Student: The target is a restriction endonuclease domain-containing protein from Aquificota, possibly just one domain of it. Its sequence is: MPALAEKKKPKTTGEKKKGRPKIPDYLVYEILGNKKIYYRDYKKVLSGELPPEAVMGSSDLQAWIIFLITSFLSKKIDLKKYMVLINEVGYFYTPSRSKKWLNLDIAIINRKKLGKPAGTYLKVPPEVVIEVDTKADLKKFGSEMDYFLKKTETLLESGVKKVIWIFTKEKKLLVGEKGKRWFITDWDDNIDLIEDIKLNLHQLLKEESGE

The starting binder is a nanobody: QVQLQESGGGLVQAGGSLRLSCAASERTFSRYALGWFRQGPGKEREFAAAISRDGAITYYADSVKGRFTISRDNDKNTVYLQMNSLKPDDTAVYYCAAARNIALIDGQWGLENPYWGQGTQVTVSS

Where does it sit?

Tutor: Its CDR2 and CDR3 loops meet the target's strand from W182 to D186, with L149 on a nearby helix, K172 on another strand, and an acidic loop holding D188 and D189. Numbering is sequential along each chain, with no antibody scheme. The structures and every effect on binding are computed judgments of a predicted interface, not measurements. Each mutant is made from the best design so far, the parent, which stays until a mutant beats it.

Student: The binder's I57, in CDR2, rests against the target's E170 and K172. Does I57→D weaken or strengthen the association?

Tutor: It is predicted to weaken it greatly, leaving no reliable pose. Aspartate probably gives up nonpolar contact and brings a negative charge too near E170.

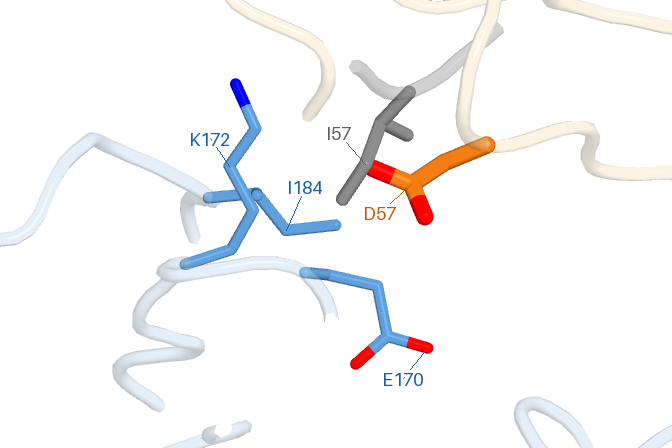
I57→D, with the old side chain gray, the new one orange, and target residues E170, K172 and I184 blue. Each close-up shows one of several predicted models, with close polar atoms joined by dashes; the discussion ignores those that don't recur across predictions.

Student: The binder's D54 pairs with the target's K172, A103 grazes W182 and F183, and L104 lies against L149 and W182. What's the likely effect of D54→E, A103→G and L104→I together?

Tutor: Likely a large loss in binding, with no dependable placement. Glycine may loosen CDR3, or the longer glutamate may fit poorly, but the three effects can't be separated.

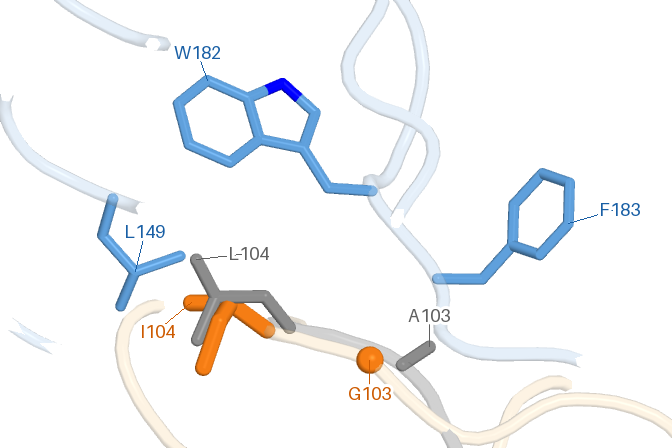
L104→I and A103→G, overlaid on the parent's pose, with target residues L149, W182 and F183.

Student: In CDR3, R100 forms a salt bridge with the target's D189, while I102 and L104 make backbone hydrogen bonds to its I184 and W182. What verdict would you give R100→N, I102→Y and L104→M?

Tutor: Very unfavourable; predicted binding goes far down, and the pose becomes uncertain. Losing a charge while reshaping the segment that pairs with the target's strand may be too much, though no one mutation can be blamed.

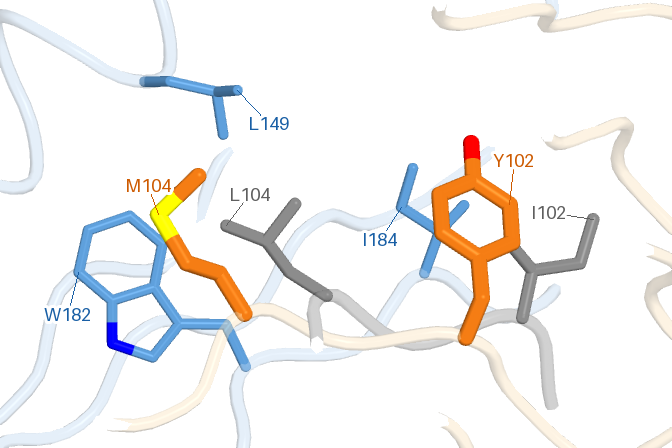
L104→M and I102→Y beside target residues L149, W182 and I184.

Student: The binder's D54 sits near the target's K172 and D186, Y59 leans on I184, and I102 bonds to I184's backbone. Is the mutant with D54→Y, Y59→K and I102→M worse at binding than the parent?

Tutor: Yes, far worse in the prediction, with no trustworthy pose. It removes both a salt bridge partner and an aromatic contact, and either could matter, as could the methionine.

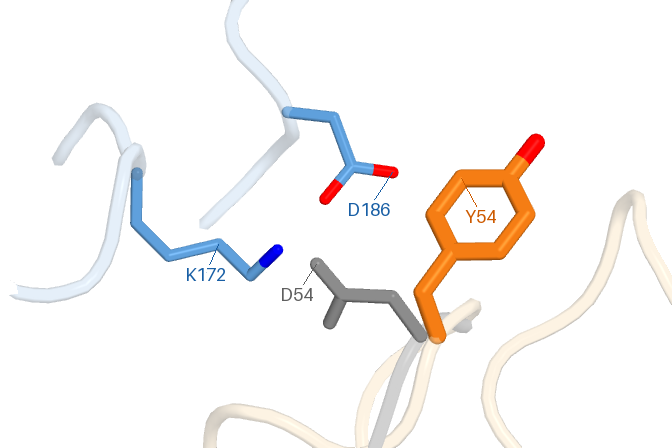
D54→Y, overlaid on the parent's pose, with target residues K172 and D186.

Student: R53 in CDR2 lies against the target's D186 and forms salt bridges with it and D189. Does R53→Y weaken binding?

Tutor: Yes, modelled binding falls sharply, and the binder finds no convincing position. Tyrosine keeps the bulk without the charge, which suggests that these aspartates need a positive partner.

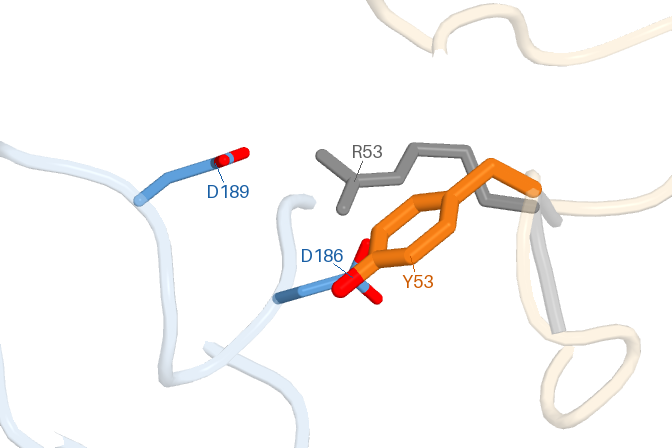
R53→Y with target residues D186 and D189.

Student: N101 in CDR3 touches the target's F183 and hydrogen bonds to T185. Will the target be bound less tightly after N101→R?

Tutor: No, more tightly, by prediction, so this becomes the parent. R101 still touches F183, and now reaches D189 for a salt bridge and N190's backbone for a hydrogen bond. The binder's R53 switches from D189 to D188. Arginine seems to suit the spot because its long stem can lie on the ring while its charged tip enters the acidic loop.

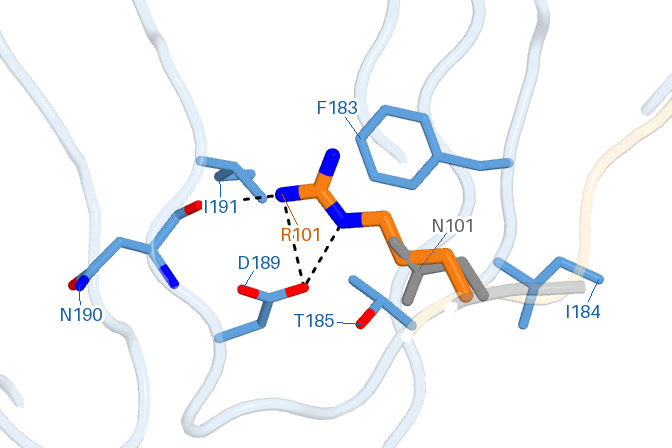
N101→R among target residues F183, T185, D189 and N190.

Student: I105 in CDR3 rests on the target's R181. Does I105→T weaken or strengthen the association?

Tutor: It strengthens the computed association and is carried forward. T105 hydrogen bonds to R181, and the binder's L104 gains contact with the target's L149. A small polar side chain plausibly suits a charged neighbour better than isoleucine does.

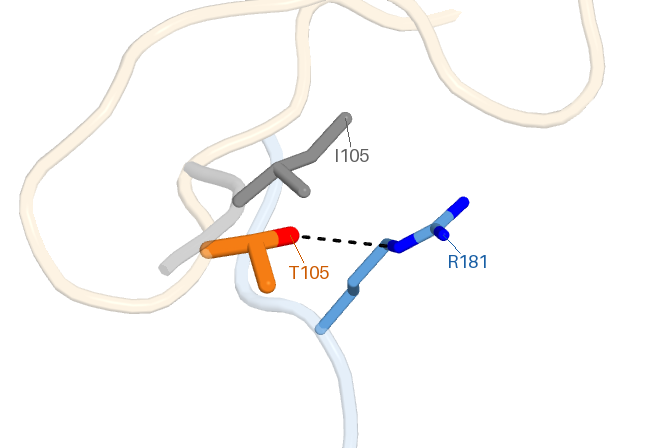
I105→T next to target residue R181.

Student: L111 in CDR3 has no lasting contact with the target. What's the likely effect of L111→D?

Tutor: Likely a large loss in binding. Aspartate makes no lasting contact either, so the contacts don't explain it. Perhaps leucine helps CDR3 hold its shape.

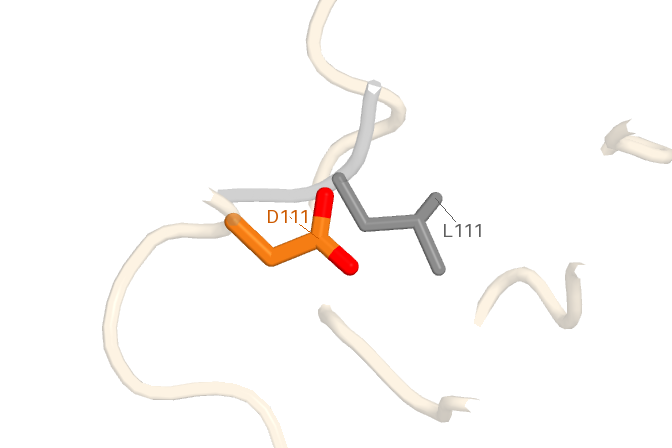
L111→D, with the parent overlaid on the mutant's pose and no target residue near enough to draw.

Student: In this parent, the binder's R100 forms salt bridges with the target's D188 and D189, lies against D189 and bonds to D188's backbone. What verdict would you give R100→L?

Tutor: Unfavourable; expected binding drops steeply. Leucine only brushes the target's T185. With no charge or side-chain hydrogen bond donor, it presumably can't hold the acidic loop.

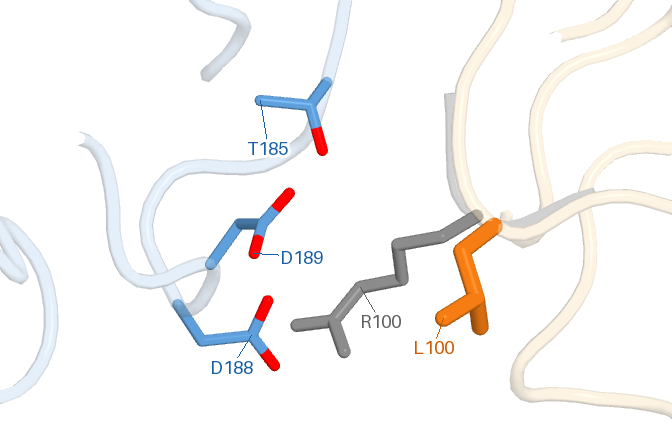
R100→L with target residues T185, D188 and D189.

Student: While R100 holds that loop, the binder's L111 has no regular partner and N113 just reaches the target's R181. Is the mutant with R100→M, L111→R and N113→R worse than the parent?

Tutor: Yes, its predicted binding is worse. M100 only grazes T185, R113 has no stable contact, and R111 pairs with the target's D192 but sits near its positive K198. The pose moves: the binder's L104 trades L149 for L174, F183 and I184, while R53 and Y59 lose their close fit against D186 and I184. The new contacts apparently don't repay what is lost.

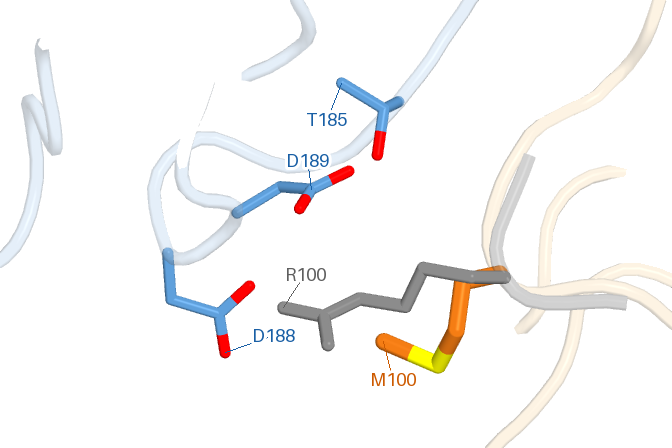
R100→M with target residues T185, D188 and D189.

Student: The binder's R101 lies along the target's F183 and T185 and bonds to D189 and N190. Does R101→G weaken binding?

Tutor: Yes, severely, according to the prediction, and no reliable pose remains. Glycine removes the side chain behind those contacts and may also make CDR3 floppier.

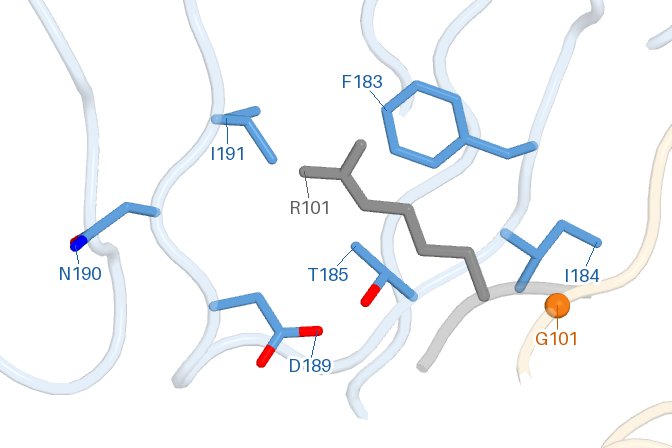
R101→G among target residues F183, T185, D189 and N190.

Student: The binder's L104 nestles against the target's L149 and W182. Will the target be bound less tightly after L104→Q?

Tutor: Yes, much less tightly, as modelled. The backbone bond to W182 survives, but the side-chain packing goes, and the binder's R53 and R100 both lose their salt bridges to D188. A polar amide seems a poor match for this greasy patch.

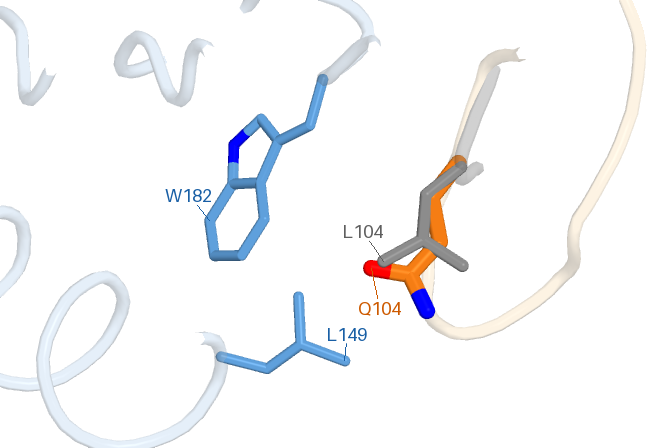
L104→Q beside target residues L149 and W182.

Student: S52 in CDR2 skims the target's K172. Does S52→T weaken or strengthen the association?

Tutor: Neither; predicted binding is about level, so the parent keeps serine. T52 settles against K172 while the binder's I57 loses that contact, which looks like an even trade.

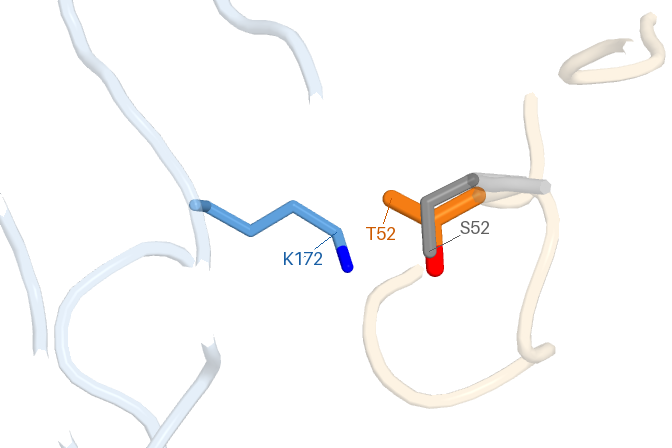
S52→T next to target residue K172.

Student: The binder's I102 pairs backbone to backbone with the target's I184. What's the likely effect of I102→R?

Tutor: Likely a heavy loss in binding, with no credible pose. A backbone bond alone doesn't explain that, since arginine could make it too. A long, charged side chain may disturb how this segment lines up with the strand.

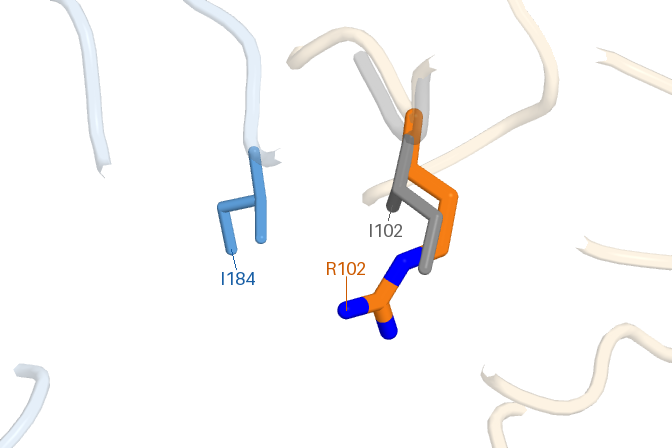
I102→R next to target residue I184.

Student: Back to the binder's R101, which spans the target's F183, T185, D189 and N190. What verdict would you give R101→Q?

Tutor: Unfavourable; computed binding goes far down, and the placement is uncertain. Glutamine can hydrogen bond but is shorter and neutral, so arginine's reach and charge probably matter.

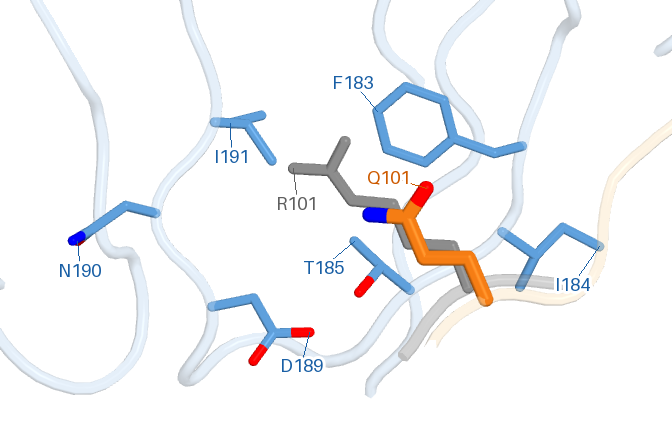
R101→Q among target residues F183, T185, D189 and N190.

Student: In CDR3, A103 grazes the target's R181, W182 and F183, L104 contacts L149 and W182, and W109 rests on M145 and I184. Is the mutant with A103→T, L104→I and W109→F worse than the parent?

Tutor: No, it's predicted to bind better, and it becomes the parent. I104 fits against L149 and I184 and keeps the backbone bond to W182. T103 only brushes W182 and F183, F109 scarcely reaches I184, and the binder's T105 loses its hydrogen bond to R181.

Threonine and isoleucine are branched near the backbone and favour extended shapes, which might help strand pairing, but no single mutation can take the credit. L104→I also appears in the much poorer mutant with D54→E and A103→G, so the accompanying mutations matter.

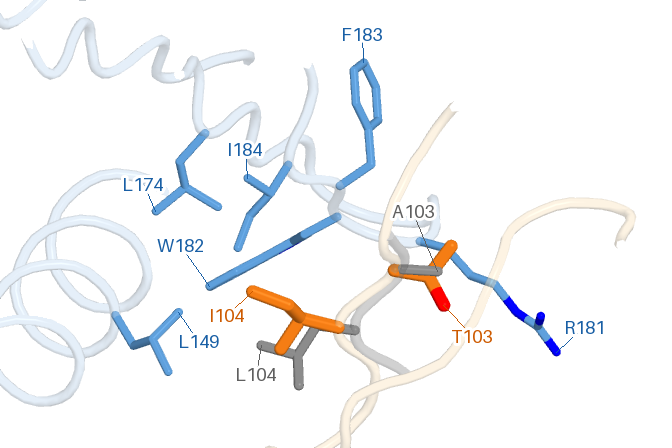
L104→I and A103→T among target residues L149, W182, F183 and I184.

Student: The binder's R101 still touches the target's F183 and bonds to D189 and N190. Does R101→V weaken binding?

Tutor: Yes, it is expected to weaken it greatly. Valine keeps only F183, and the binder's R100 loses its bond to D188's backbone and its fit against D189. The binder's I102, I104 and F109 gain contact with I184, W182 and M145 respectively, but nonpolar gains apparently can't replace the grip on the acidic loop.

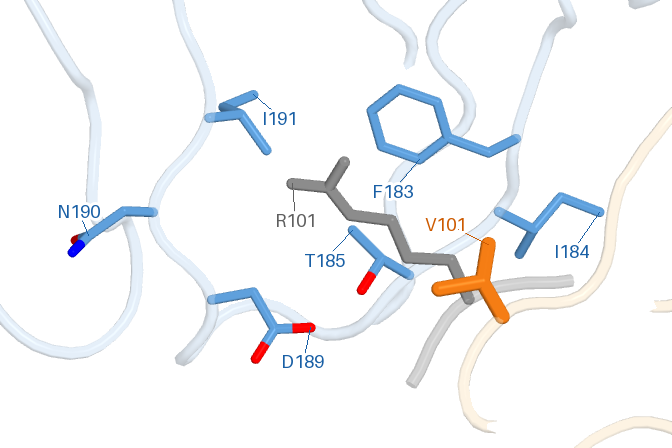
R101→V among target residues F183, T185, D189 and N190.

Student: Which design is best overall?

Tutor: The one carrying N101→R, A103→T, L104→I, I105→T and W109→F. Its predicted binding is far better than the starting binder's, and its interface is modelled with confidence. Its sequence is: QVQLQESGGGLVQAGGSLRLSCAASERTFSRYALGWFRQGPGKEREFAAAISRDGAITYYADSVKGRFTISRDNDKNTVYLQMNSLKPDDTAVYYCAAARRITITDGQFGLENPYWGQGTQVTVSS

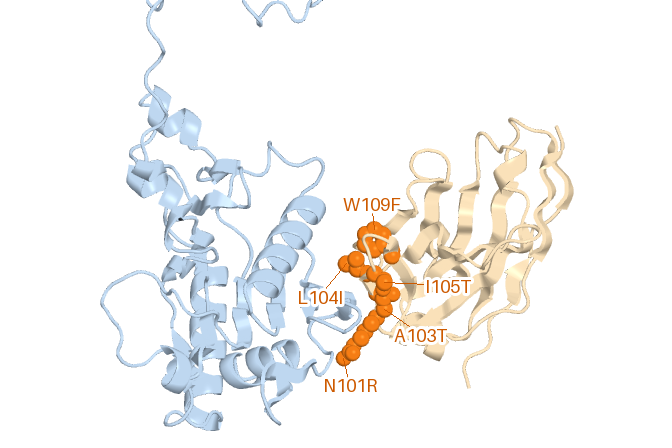
The whole final complex, with the target pale blue, the binder pale orange, and side chains that differ from the start as orange spheres.

Student: So what does this target want from a binder?

Tutor: The predictions favour arginines at binder positions 53, 100 and 101, facing the target's D186, D188 and D189. They also favour a CDR3 that pairs backbone to backbone with the target's W182 and I184, with isoleucine at 102 and a branched hydrophobic residue at 104 against L149. In CDR2, I57 supplies contact with E170 and K172, D54 pairs with K172, and Y59 covers I184, though the last two are never changed alone. Threonine is favoured at 105, while T103, I104 and F109 are supported only as a set.

They argue against neutral replacements for those arginines, aspartate at 57 or 111, arginine at 102, and a polar side chain such as glutamine at 104.